Researcher: The target is a bacterial YjbQ family protein: MGELLHVRTTATKEVVDLTDRVQTIVRQAKMKEGLCCLFVSHTTAGLTTGEIGEGTEEDFLQIVEQIIPRIRFRHAHDPSHAWSHMAASLLGPSLAIPVSSGKLALGTWQSVMLVELDGPRERTIHCMLYPERQL

The starting binder is a nanobody: QVQLVESGGGLVQAGGSLRLSCAASGSISSNYLMGWYRQAPGKQRELVAAIFDDRMWIYADSVKGRFTISRDNAKNTVYLQMNSLKPGDTAVYYCNLDTTRRNGGTDYWGQGTQVTVSS

How does it sit?

Modeller: Every structure and binding effect here is computed by a prediction model, and none is measured. Numbering runs sequentially along each chain, without an antibody scheme. The binder's CDR2 lies along a target strand, making backbone hydrogen bonds to H6 and R8, and reaches R21 on a target helix. CDR3 covers T24, R27 and Q28 on that helix.

Researcher: What does G105->R do? This CDR3 glycine only grazes target R27.

Modeller: Predicted affinity is lower than for the baseline, meaning the best design so far, here the start. The new arginine sits close to target R27, so repulsion between positive charges is the likely cause. Binder N96 also loses its hydrogen bond to target Q28.

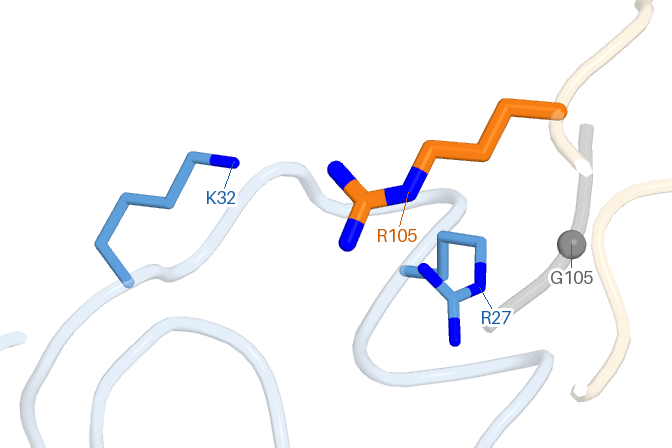
G105->R near target R27 and K32, with the old side chain gray, the new one orange and target residues blue. These views use one predicted model apiece and draw its polar contacts as dashes; the text goes by what most predictions agree on, which may be fewer bonds.

Researcher: And D53->Q, at a CDR2 aspartate that forms a salt bridge with target R21?

Modeller: That is expected to reduce affinity. The glutamine finds no lasting contact with the target. A neutral amide probably cannot replace the attraction between a carboxylate and an arginine.

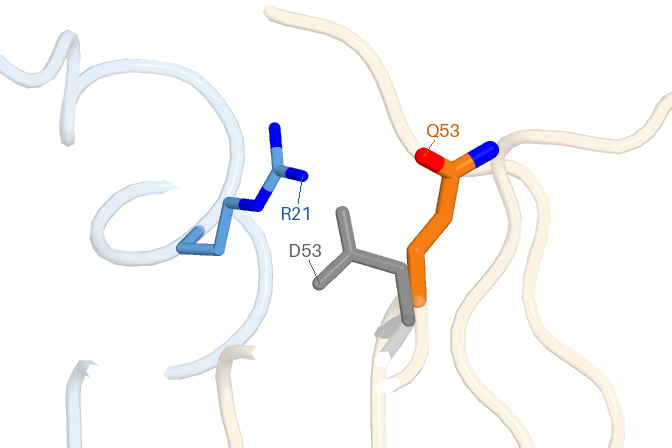
D53->Q beside target R21.

Researcher: Take W57->Q with N96->K. In CDR2, W57 pairs its backbone with target H6 and rests against target H6, R8 and E122. In CDR3, N96 hydrogen-bonds to target Q28.

Modeller: The variant is far less likely to bind, by the model, and has no reliable placement. Losing the broad tryptophan ring may loosen the strand pairing, but the lysine could also be responsible.

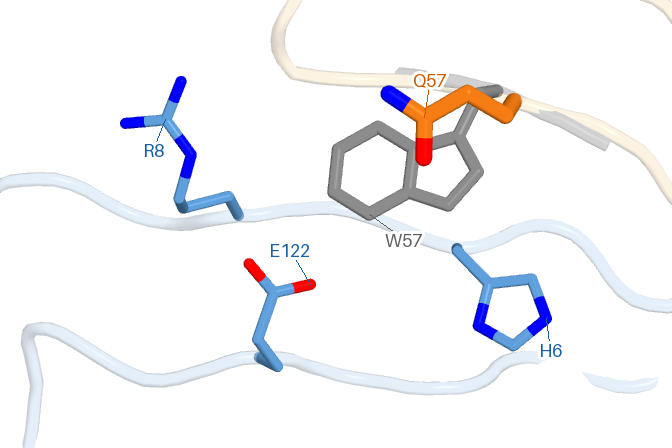
W57->Q with target H6, R8 and E122.

Researcher: What about D53->L with Y59->R? Binder D53 has that bridge to target R21, and Y59, also in CDR2, brushes target L4 and H6.

Modeller: This is expected to be a much weaker binder. Its position is too uncertain to read contacts from. Leucine cannot keep the salt bridge, which plausibly contributes, though the arginine's share is unknown.

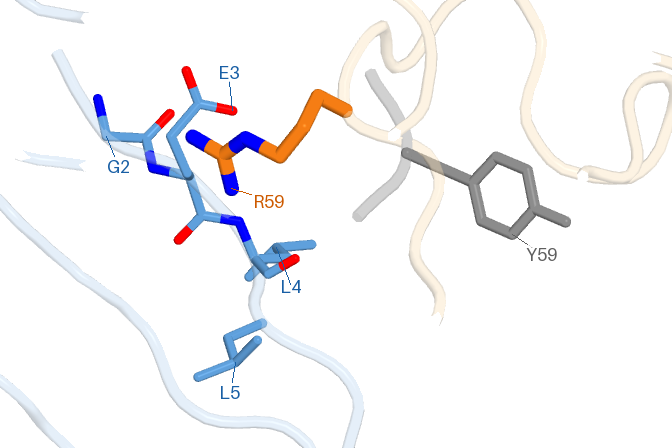
Y59->R, with the variant laid onto the earlier design's pose, near target G2, E3, L4 and L5.

Researcher: In CDR1, L33 leans against target T24. How does L33->M fare?

Modeller: It is expected to enhance affinity, and becomes the baseline. Methionine keeps the contact with target T24. Binder I58 now meets target L5 in place of binder F52, and binder D107 hydrogen-bonds to target Q28 in place of binder N96. The flexible, unbranched side chain may let the interface settle more comfortably.

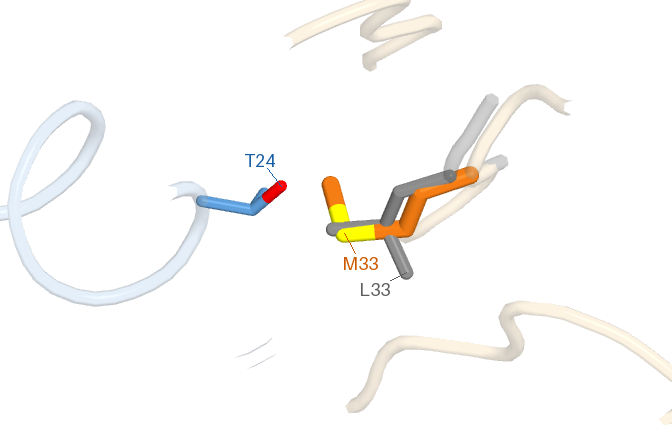
L33->M beside target T24.

Researcher: Consider W57->G with R102->H. Binder W57 still lies over target H6, R8 and E122. R102, in CDR3, touches target T19 and hydrogen-bonds to target D20 and Q110.

Modeller: Predicted affinity is far lower, and no dependable binding arrangement emerges. Glycine removes the ring and makes the backbone more flexible, while histidine lacks arginine's reach. Either could do the damage.

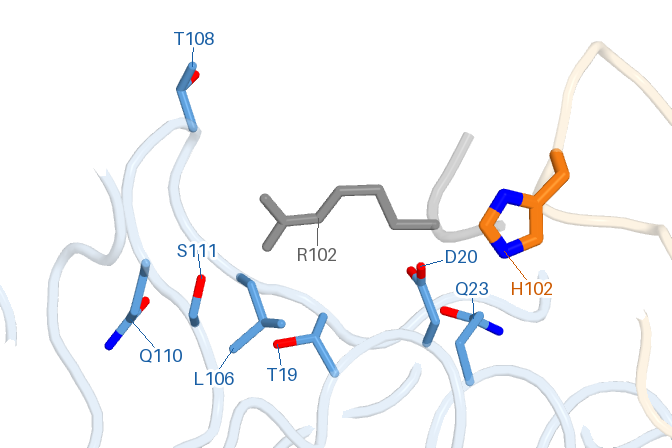
R102->H, with the variant laid onto the earlier design's pose, among target residues including T19, D20, T108 and Q110.

Researcher: And Y59->N with G105->A? In this baseline, binder Y59 pairs its backbone with target L4 and lies against target H6, while binder G105 skims target R27.

Modeller: The pair is superior by the score, and both edits carry forward. Asparagine keeps the backbone pairing and adds a hydrogen bond to target H6. Alanine sets a methyl group against target R27 without the positive charge that arginine brings. Both look useful, but their effects cannot be separated.

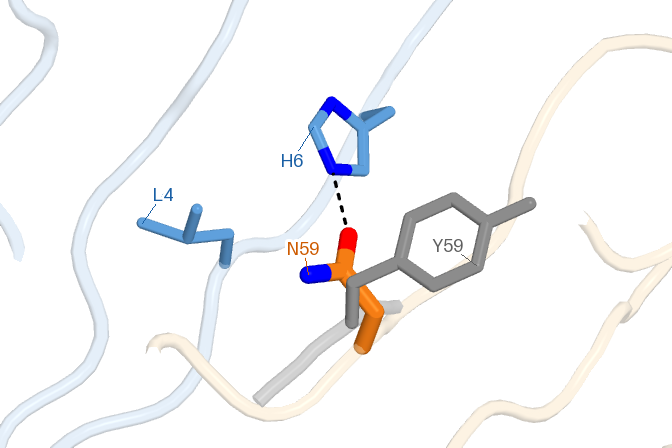
Y59->N with target L4 and H6.

Researcher: What happens with N31->K, at a CDR1 residue with no persistent target contact?

Modeller: The variant is less likely to bind, by the model. Lysine finds no steady partner either, so the contacts do not explain the drop.

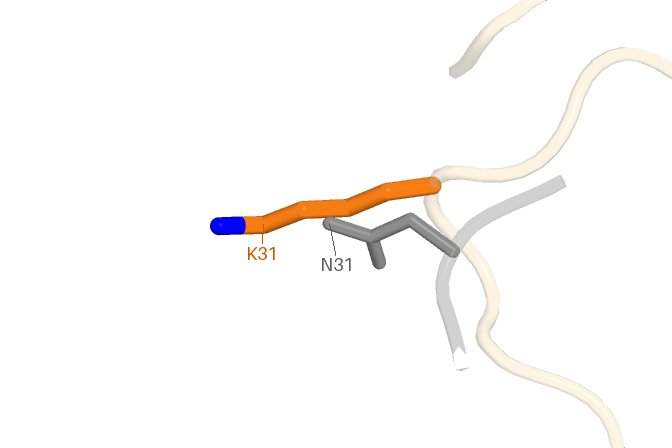
N31->K, with no target residue close enough to be drawn.

Researcher: How about I58->L with R101->T? I58, in CDR2, nestles against target L5 and I25, and R101, in CDR3, just reaches target D20 and Q23.

Modeller: Predicted affinity is higher, making this the baseline. Leucine keeps both hydrophobic partners, threonine rests against target D20, and binder T100 gains a backbone hydrogen bond to target T24. A closer fit of CDR3 could explain it, as could leucine's different shape.

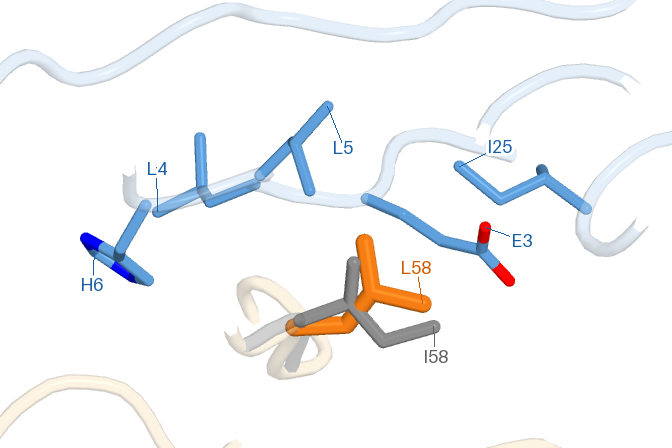
I58->L with target E3, L4, L5, H6 and I25.

Researcher: Now R55->G with T99->I. R55, in CDR2, hydrogen-bonds to the backbone of target R8, touches target T10 and forms a salt bridge with target E14. T99, in CDR3, has no regular target contact.

Modeller: This is expected to be a stronger binder, and both edits stay. Neither new residue holds onto the target, and several contacts with target R8 disappear. However, binder D54 gains a salt bridge to target R21, and binder N59 settles against target L4. Glycine may free the loop to turn D54 toward its new partner, although the isoleucine could contribute indirectly.

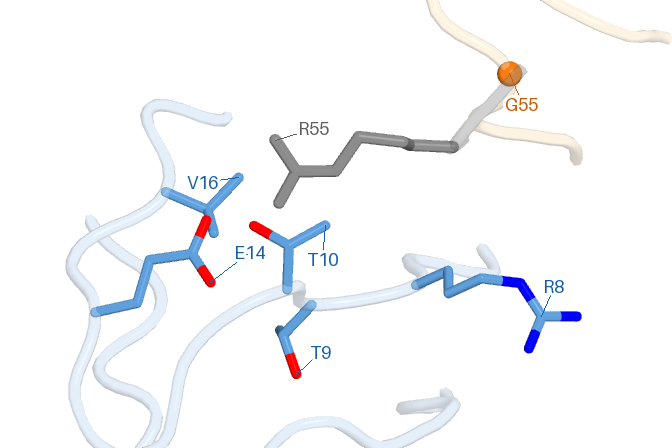
R55->G with target R8, T9, T10, E14 and V16.

Researcher: What if N31->K and D53->Q come together? Binder N31 still has no steady partner, and binder D53 still pairs with target R21.

Modeller: The combination is inferior by the score, as each edit is alone on an earlier baseline. Neither replacement makes a lasting target contact. The lost salt bridge probably matters even with binder D54 next door.

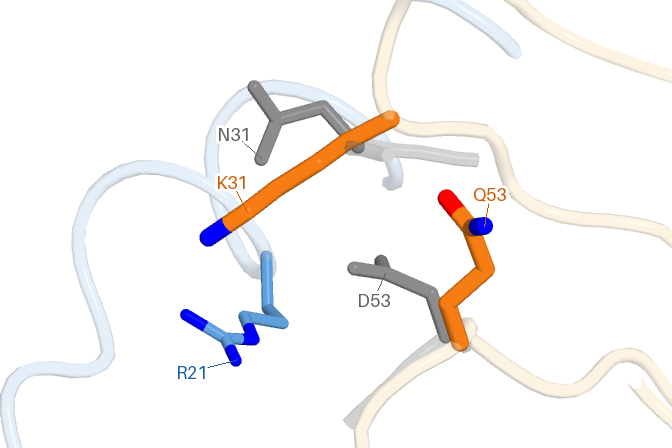
D53->Q and N31->K, shown with target R21.

Researcher: And F52->L with W57->S? F52, in CDR2, presses on target R21 and T24. Binder W57 pairs with and covers target H6, and here hydrogen-bonds to target E122.

Modeller: Together they are expected to reduce affinity sharply, and the model cannot place the binder with confidence. Each variant so far that replaces W57 behaves this way, which suggests the tryptophan is an anchor, though it is never changed alone.

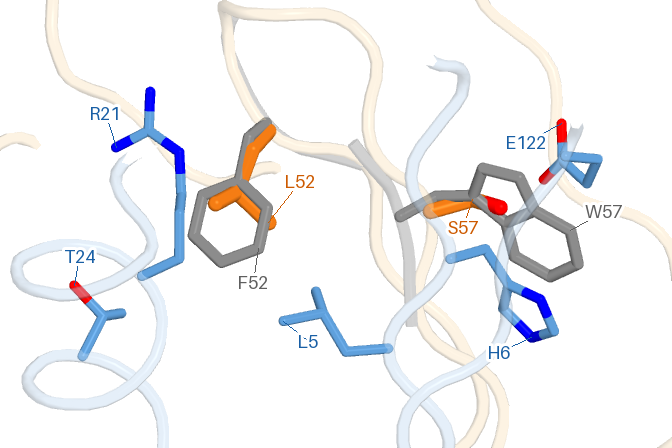
F52->L and W57->S, with the variant laid onto the earlier design's pose, near target L5, H6, R21, T24 and E122.

Researcher: What of N96->I with A105->S? Binder N96 now only brushes target Q28, and binder A105 sits against target R27.

Modeller: Predicted affinity is about the same, so the baseline stands. Isoleucine also hardly reaches target Q28. Serine keeps the contact with target R27 and adds a hydrogen bond, while binder M33 loses touch with target T24. These changes may be small or may cancel.

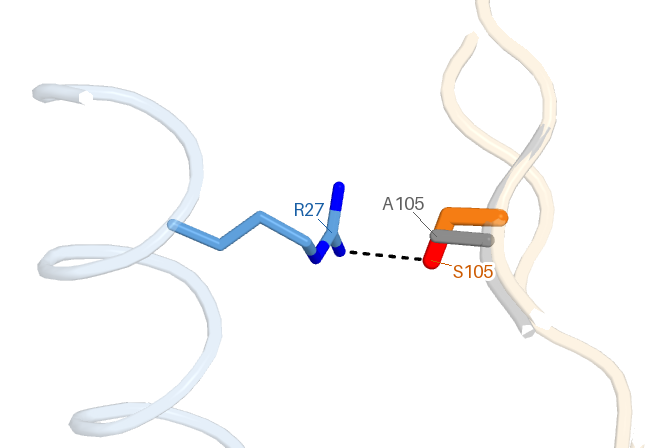
A105->S beside target R27.

Researcher: How does D54->Y do, at the CDR2 aspartate now paired with target R21?

Modeller: By the model, it is far less likely to bind. Tyrosine makes a backbone hydrogen bond to target R8, and binder G55 and W57 also engage that residue. But the salt bridge is gone, as are contacts with target L4, R27 and Q28 from binder N59, T100 and M33, respectively. Earlier baselines manage without this bridge, so the ring's bulk may matter as well as the lost charge.

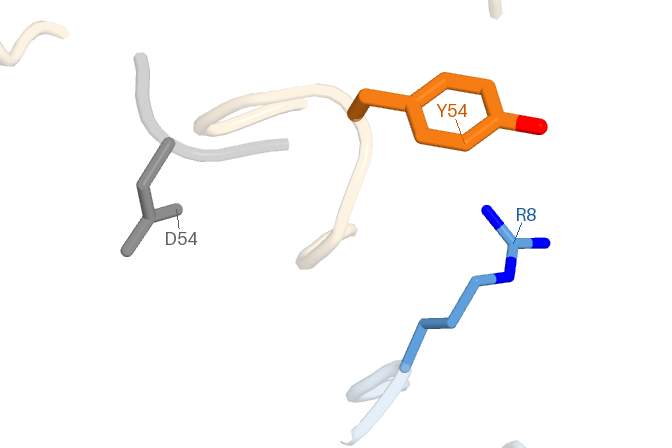
D54->Y near target R8, with the old binder laid onto the new pose.

Researcher: What about F52->G, removing the ring that lies against target R21 and T24?

Modeller: It is expected to enhance affinity, and joins the baseline. Glycine scarcely reaches target R21, but CDR1 gains contacts: its N31 hydrogen-bonds to target D20, its Y32 makes a backbone hydrogen bond to target R21, and its M33 lies against that arginine. Removing the ring seems to make room for CDR1, outweighing the contact that binder M33 and the hydrogen bond that binder Y37 lose at target Q28.

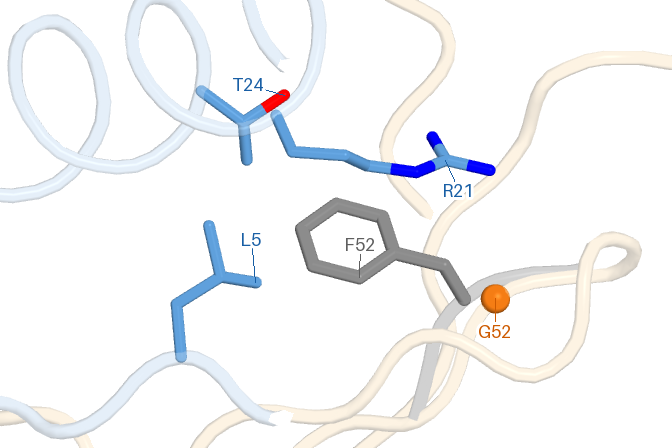
F52->G with target L5, R21 and T24.

Researcher: And G55->E, where the binder's glycine lightly touches target H6?

Modeller: The variant is about level by the score, so the edit is not kept. Glutamate pairs its backbone with target R8, lies against it and forms a salt bridge with it. Binder W57 also regains target R8, while binder M56 trades target L18 for V16. The cost of stripping water from the charges may offset the added contacts.

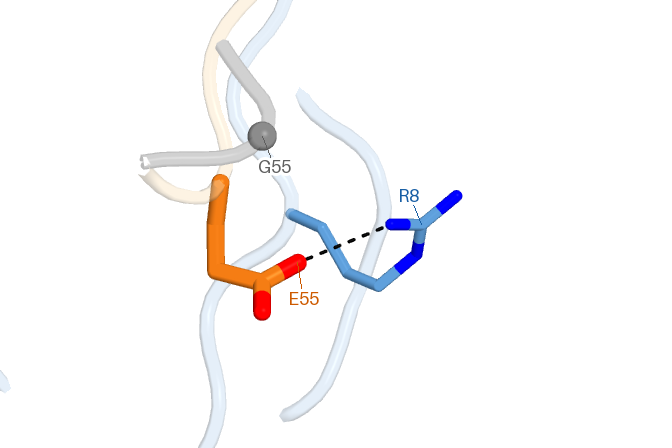
G55->E beside target R8.

Researcher: Which design comes out best overall?

Modeller: The one carrying L33->M, F52->G, R55->G, I58->L, Y59->N, T99->I, R101->T and G105->A. Its predicted affinity is far higher than the start's, and its interface is modelled with confidence. Its sequence is: QVQLVESGGGLVQAGGSLRLSCAASGSISSNYMMGWYRQAPGKQRELVAAIGDDGMWLNADSVKGRFTISRDNAKNTVYLQMNSLKPGDTAVYYCNLDITTRNGATDYWGQGTQVTVSS

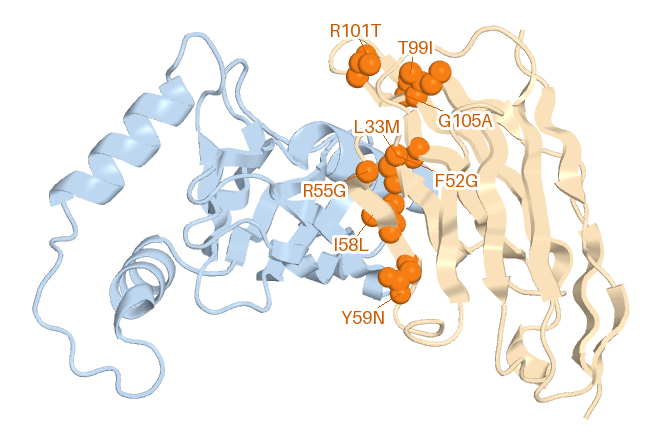
The whole final complex, with the target pale blue, the binder pale orange and side chains that differ from the start as orange spheres.

Researcher: So what does this target want from a binder?

Modeller: The predictions favor a CDR2 that pairs its backbone with target L4 and H6, with binder W57 covering that histidine and binder N59 hydrogen-bonding to it. Hydrophobic side chains at binder 56 and 58 cover the patch formed by target L5, V7, L18 and I25. The helix's arginines call for acids: binder D53 and D54 at target R21, and binder D98 and D107 at target R27, with those two also hydrogen-bonding to target Q28. On the binder, the predictions also favor methionine at 33, glycine at 52 and a small, neutral residue at 105.

They disfavor removing the binder's acids at 53 or 54, arginine at 105, lysine at 31 and, judging only from paired edits, replacing W57. Extra contacts around target R8 bring no predicted gain, whereas removing a bulky side chain can help, apparently by letting its neighbors reach the helix.